# Tuning a helical minibinder against a DUF3168 protein

A binder at this site faced a mixed chemical problem: covering the nonpolar side chains of a β-sheet while accommodating the acidic residues around them and an arginine on a nearby loop. The target was a DUF3168 domain-containing protein from Reyranella sp., and the starting binder was a 67-residue minibinder that met it with two helices.

Target sequence: MAEFVPNQLTVRERALAALEQVIRTQPVGDYGFAWDLVVRAPLRDWAYRKQRSLGIFDGRETKRDLHMVRECSLTVALEIKLVVQSSAQPSSEMNAYFGAVQRRLAEDPTLGGLVIDLVETSNDSDVEDENQRHVAGVILYTMKYRHSIKDPRRIV

Starting binder: MTEEEKEERLAALLKKFNKFLRKWRKAKREGASEKKINHYKTVIEILAGYFQGKYMDYINAVLKEVS

Folding the sequences together gives this model.
């Protein structure tokens, strides 16, 4: 039986992996912090064990066929969870991290050419702990990419 | 993945799903902006895709409610 070869991944999976890596590898010198955790669809409630955590959830995808090209619009949620360590306002802290994500993704809006664009559609945040030490927020993005109708691994 | 690990994952996702459902219901009740209501609806729809098996009747009922 032939073994699965990882380089045979779909454009969707390569784009999501690139998104994860772009977020995980932000330059600490330029951003002033590193994420303590970046994960795809976390298996447990990991969030408030670390100061700054980000989870990636991929959702509904719509498709449009243009000749031999399939254009896909994928909704992605980026959930940020913080433990607020200062007396600063929780919403101000979350807004700073929203801004960091927005800046980072704007630096490579095609994820190295894997996607056509990556556009924020909304964001919101909330205080999750009555002591206001835990803050969570979600940024929603639409990721648009294309592949061959005949082969979802082929960028066209 | 063990059955225990699968159940723990689904329970954690259910907790998160129900959090956003409460936010959606509150936003609807309080007359929040269409953008805020749709934000929670979209998050609920994303999380719904991670469920399977015994939760699906509940998940589908919620999806109908927020539609």
């Amino acid at each position: 039986m032939a073994e699965f070869v990882p380089n045979q991944l779909t454009v969707r999976e390569r784009a999501l992996a690139a998104l994860e890596q772009v977020i995980r590898t932000q330059p600490v010198g330029d951003y002033g912090f590193a994420w303590d955790l970046v994960v795809r669809a976390p298996l447990r409630d990991w969030a408030y064990r670390k100061q700054r955590s980000l989870g990636i959830f991929d959702g509904r995808e719509t498709k449009r066929d243009l000749h031999m090209v399939r254009e896909c619009s994928l909704t992605v949620a980026l959930e940020i969870k913080l433990v607020v360590q200062s007396s600063a306002q929780p919403s101000s802290e979350m807004n700073a991290y929203f801004g960091a994500v927005q800046r980072r993704l704007a630096e490579d809006p095609t994820l190295g050419g894997l996607v056509i664009d990556l556009v924020e559609t909304s964001n919101d945040s909330d205080v999750e702990d009555e002591n206001q030490r835990h803050v969570a927020g979600v940024i929603l993005y639409t990721m648009k990419y294309r592949h061959s109708i005949k082969d979802p691994r082929r960028i066209v | 993945m063990t059955e225990e690990e699968k159940e723990e994952r689904l329970a954690a996702l259910l907790k998160k799903f129900n959090k956003f459902l409460r936010k959606w219901r509150k936003a609807k009740r309080e007359g929040a902006s269409e953008k805020k209501i749709n934000h929670y609806k979209t998050v609920i729809e994303i999380l719904a895709g991670y469920f399977q098996g015994k939760y699906m009747d509940y998940i589908n009922a919620v999806l109908k409610e927020v539609s």

All structures and binding outcomes here were predicted by computer, not measured. Each round altered the template, meaning the best design so far, and was compared with it.

Round 1. The binder changes L13->P, L47->N and Y50->L were predicted to destabilize the complex greatly, and no reliable pose emerged. L47 and Y50 had rested against target F57, with Y50 also hydrogen bonding to D58. Losing that cover could have hurt, as could a proline inside helix 1.

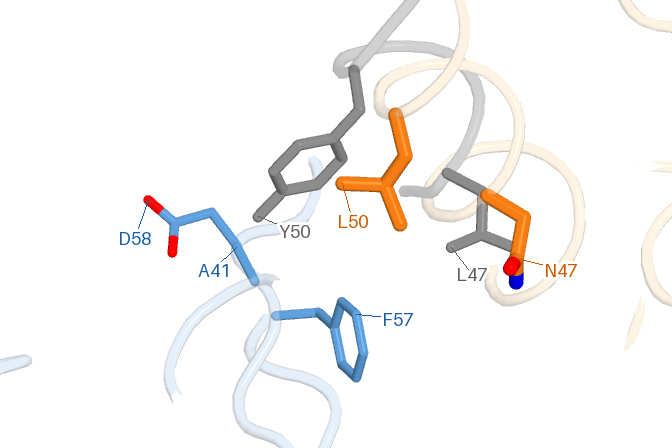
Y50->L and L47->N near target A41, F57 and D58, with old side chains gray, new ones orange and target residues blue. The close-ups each come from a single predicted structure, whose polar contacts are dashed; a bond that most other predictions lack is treated as absent in the text.

Round 2. With K15->V, K36->F and H39->N, predicted affinity was far lower, and the binder's placement became uncertain. Neither lysine had much target contact, whereas H39 in helix 2 had hydrogen bonded to target S122 and lain against N123, D124, V138 and L140. The smaller asparagine was thus the likeliest culprit.

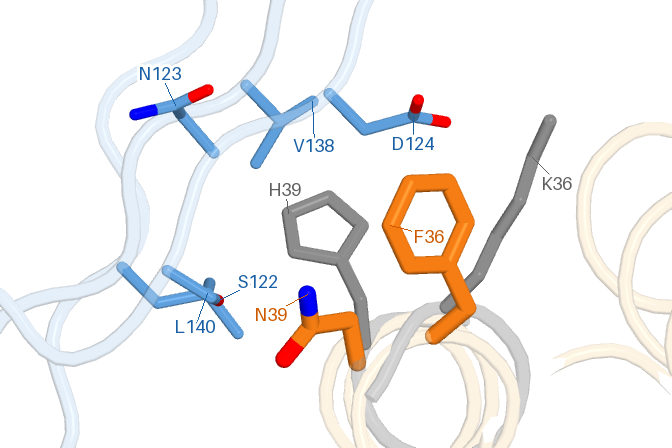
H39->N and K36->F with target S122, N123, D124, V138 and L140.

Round 3. Combining K19->M, K36->Q and Y50->L had a strongly negative predicted effect, again without a trustworthy pose. Methionine could not replace K19's salt bridge to target E128, nor leucine Y50's hydroxyl. Either loss might have mattered.

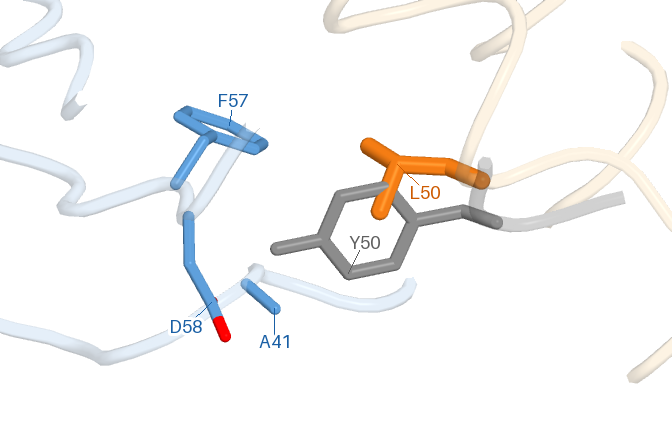
Y50->L beside target A41, F57 and D58.

Round 4. The variant with K15->Y, T42->Q and V43->Y was inferior by the score. Y15 stayed clear of the target, and Q42 kept threonine's contact with target L140. Y43 traded L140 for F57, A77 and V138, while binder K16 and K19 lost packing against E79 and E128. The bulky ring may have displaced helix 1.

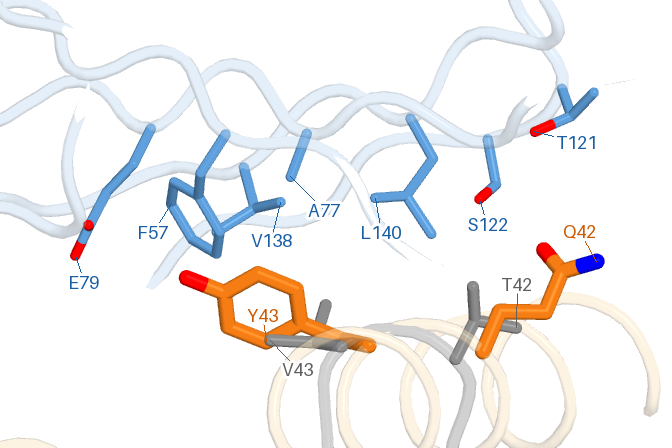
V43->Y and T42->Q over target F57, A77, V138 and L140.

Round 5. After K36->R and H39->F, predicted affinity decreased. R36 gained a salt bridge to target D124, and F39 kept histidine's neighbors but could not hydrogen bond to S122. Binder V43 and I46 also lost contacts. A ring alone seemed insufficient at position 39.

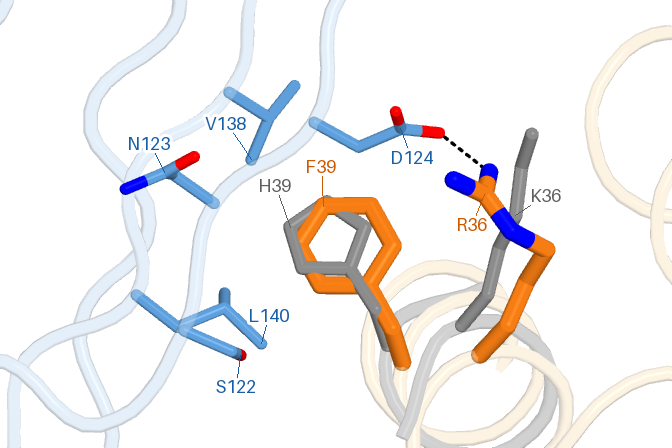
H39->F and K36->R near target S122, D124, V138 and L140.

Round 6. L13->Y with K36->Q left predicted affinity about the same, so the template stayed. L13 had only grazed target F57; tyrosine packed against it and hydrogen bonded to the backbone of A41 and P42. Q36, like lysine, merely brushed D124. The added contacts brought no evident net benefit.

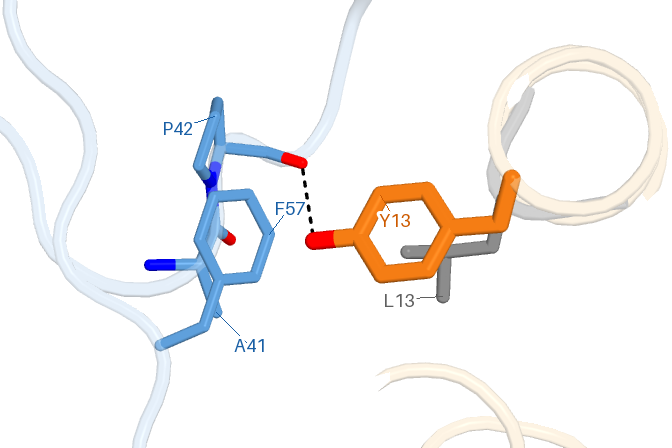
L13->Y beside target A41, P42 and F57.

Round 7. The predicted effect of E8->D and L47->I was roughly neutral, and neither was kept. The shorter acid preserved the salt bridge to target R44. Isoleucine lost leucine's contact with F57, suggesting that this contact was dispensable.

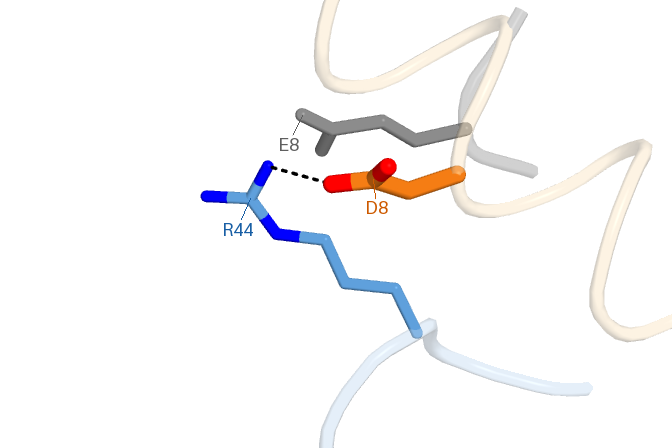
E8->D beside target R44.

Round 8. Together, K19->P, F20->M and K36->S lowered predicted affinity. None of the new residues held a lasting target contact, so K19's salt bridge to target E128 and F20's packing against V138 disappeared. Proline may also have distorted helix 1, and new salt bridges from binder K15 and K23 evidently did not compensate.

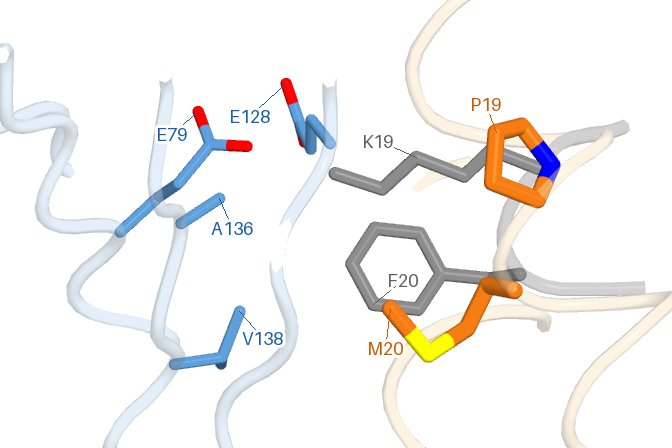
K19->P and F20->M near target E128, A136 and V138.

Round 9. With R9->E and I46->V, predicted affinity increased, and this design became the template. E9 touched target L43 as arginine had, but an acid plausibly suited the neighboring R44 better. V46 stayed on F57 and G59 while giving up T75 and A77. The contacts alone did not explain the gain, and neither change was tested separately.

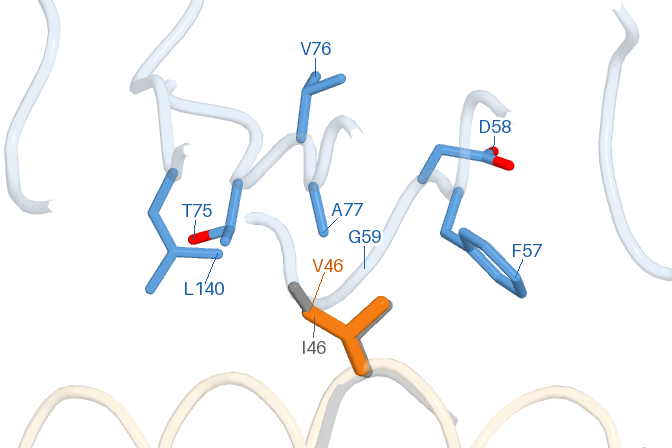
I46->V over target F57, G59, T75 and A77.

Round 10. The pair K16->W and H39->N was far inferior by the score and yielded no dependable pose. Tryptophan removed K16's salt bridge to target E79 and added considerable bulk beside F57. Asparagine again replaced the well-connected H39, so the blame could not be divided.

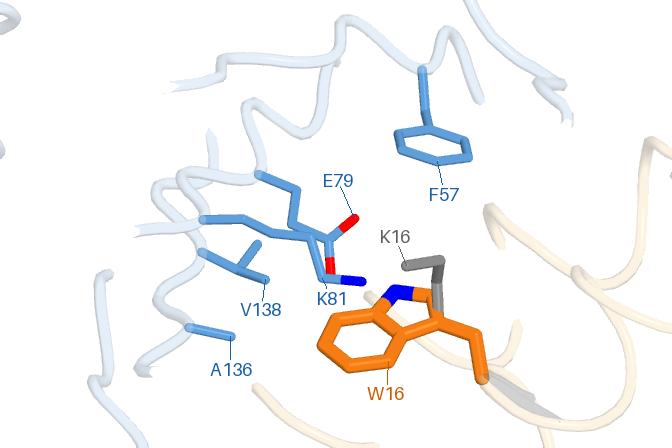
K16->W, overlaid on the template's pose, near target F57, E79 and K81.

Round 11. E9->K and E45->R were predicted to destabilize the complex. K9 still touched target L43 but returned a positive charge to the R44 loop. Binder E45 had formed a salt bridge with target R60, and R45 put a like charge there instead. Repulsion was a reasonable explanation.

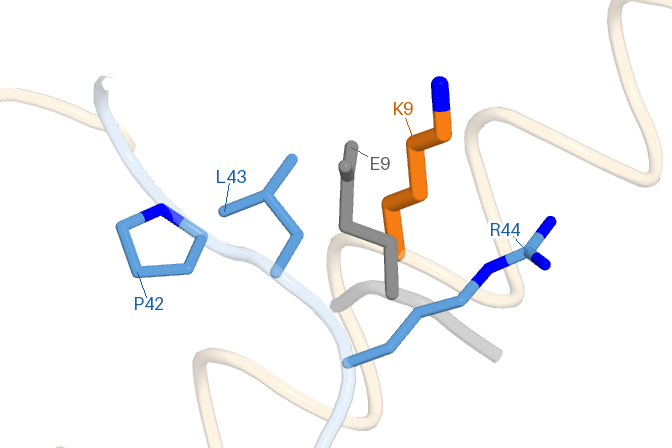
E9->K beside target P42, L43 and R44.

Round 12. For A11->K, Y40->F and Q52->E, the predicted effect was positive, and all were carried into the new template. F40 still lay against target D124, without tyrosine's hydrogen bond. Positions 11 and 52 made no persistent target contact before or after. Binder A12, L13 and K15 newly engaged target R44, P42 and D45, respectively. Helix 1 may have settled differently, but no single change could be credited.

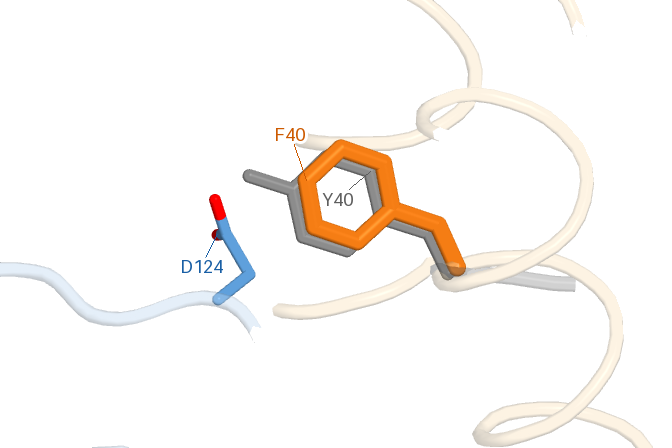
Y40->F beside target D124.

Round 13. Predicted affinity was lower with E9->D, K19->I and K23->R. D9 retained the salt bridge that E9 by then made with target R44. Isoleucine gave up K19's bridges to D126 and E128, while R23 kept D126 and exchanged D124 for E128. Having one less positive charge over this acidic stretch was a plausible cause.

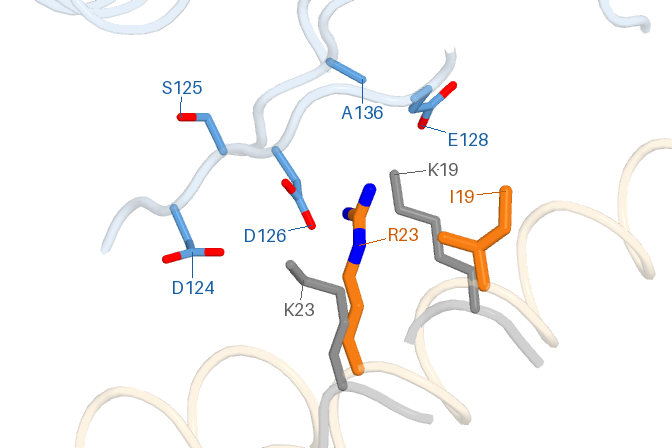
K23->R and K19->I facing target D124, D126 and E128.

Round 14. K16->R and K23->R decreased predicted affinity sharply. R16 kept the salt bridge to target E79, but its backbone hydrogen bond moved from L43 to P42. R23 again left D124 for E128, and the contacts gained by binder A12, L13 and K15 in round 12 vanished. Although charge was conserved, arginine's larger head group may have shifted the helix.

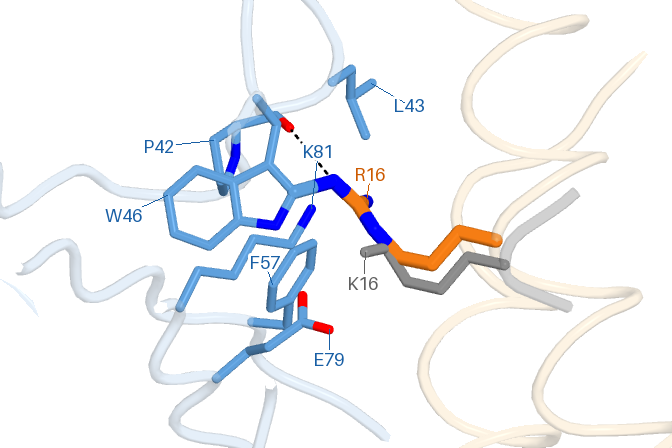
K16->R among target P42, L43, W46, E79 and K81.

Round 15. The design with E8->W, H39->Y and V43->F was far inferior by the score. E8 had only just reached target R44, and W8 made no stable contact. Y39 swapped the S122 hydrogen bond for bonds to the backbone of D124 and V138, and F43 left L140 for A77 and V138. Helix 1 again lost its round 12 gains, perhaps because the larger rings tilted the binder.

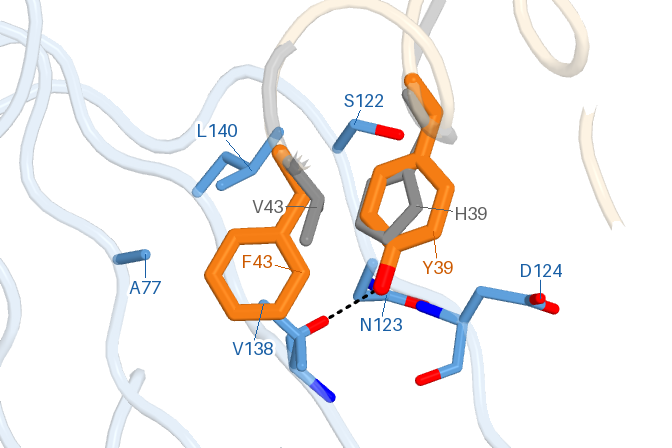
H39->Y and V43->F over target A77, S122, D124, V138 and L140.

Round 16. A12->Q, K19->R and H39->D had a large negative predicted effect. Q12 touched target D45 in place of R44, and R19 kept lysine's salt bridges. D39 retained only a contact with S122, without the hydrogen bond. An acid near target D124 that left V138 and L140 less covered was the likeliest liability.

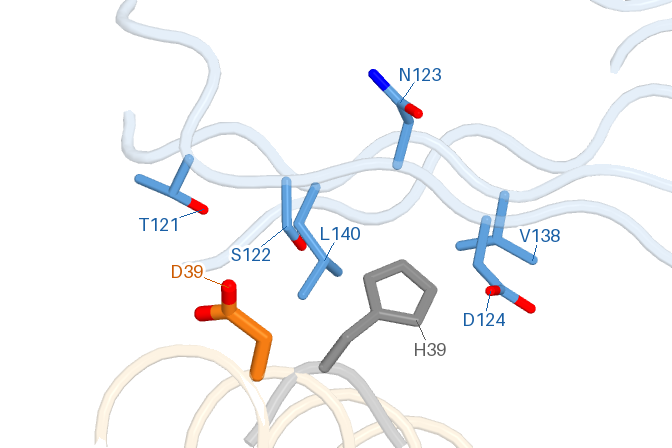
H39->D with target S122, N123, D124, V138 and L140.

The best design was the round 12 template, carrying R9->E, A11->K, Y40->F, I46->V and Q52->E. Its predicted affinity was far higher than the starting binder's, and its interface was modelled with confidence.

Final binder: MTEEEKEEELKALLKKFNKFLRKWRKAKREGASEKKINHFKTVIEVLAGYFEGKYMDYINAVLKEVS

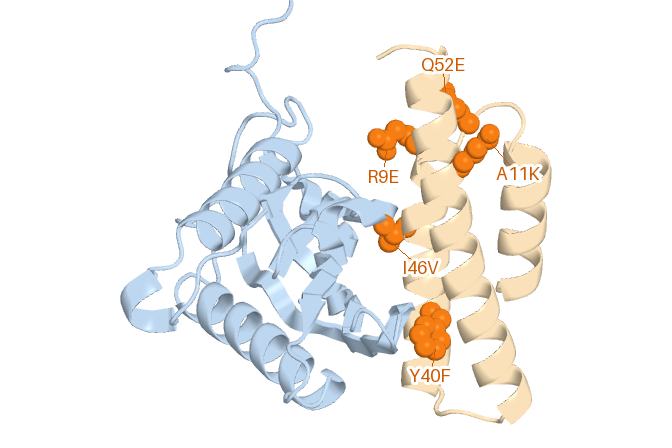
The final complex, with the target pale blue, the binder pale orange and side chains that differ from the start as orange spheres.

Because changes always came in groups, the lessons for individual positions remained inferences. On helix 2, the predictions favored histidine at 39, which combined packing with a hydrogen bond to target S122; every variant that replaced it fared worse. They also favored compact valines at 43 and 46 over target L140 and F57, tyrosine at 50 beside F57 and D58, and an acid at 45 facing R60.

On helix 1, they favored an acid at 9 near target R44, phenylalanine at 20 against V138, and lysines at 15, 16, 19 and 23 facing D45, E79, D124, D126 and E128. They argued against helical prolines, aromatic bulk at 43, positive charge facing target arginines, and assuming that arginine could stand in for lysine at 16 or 23.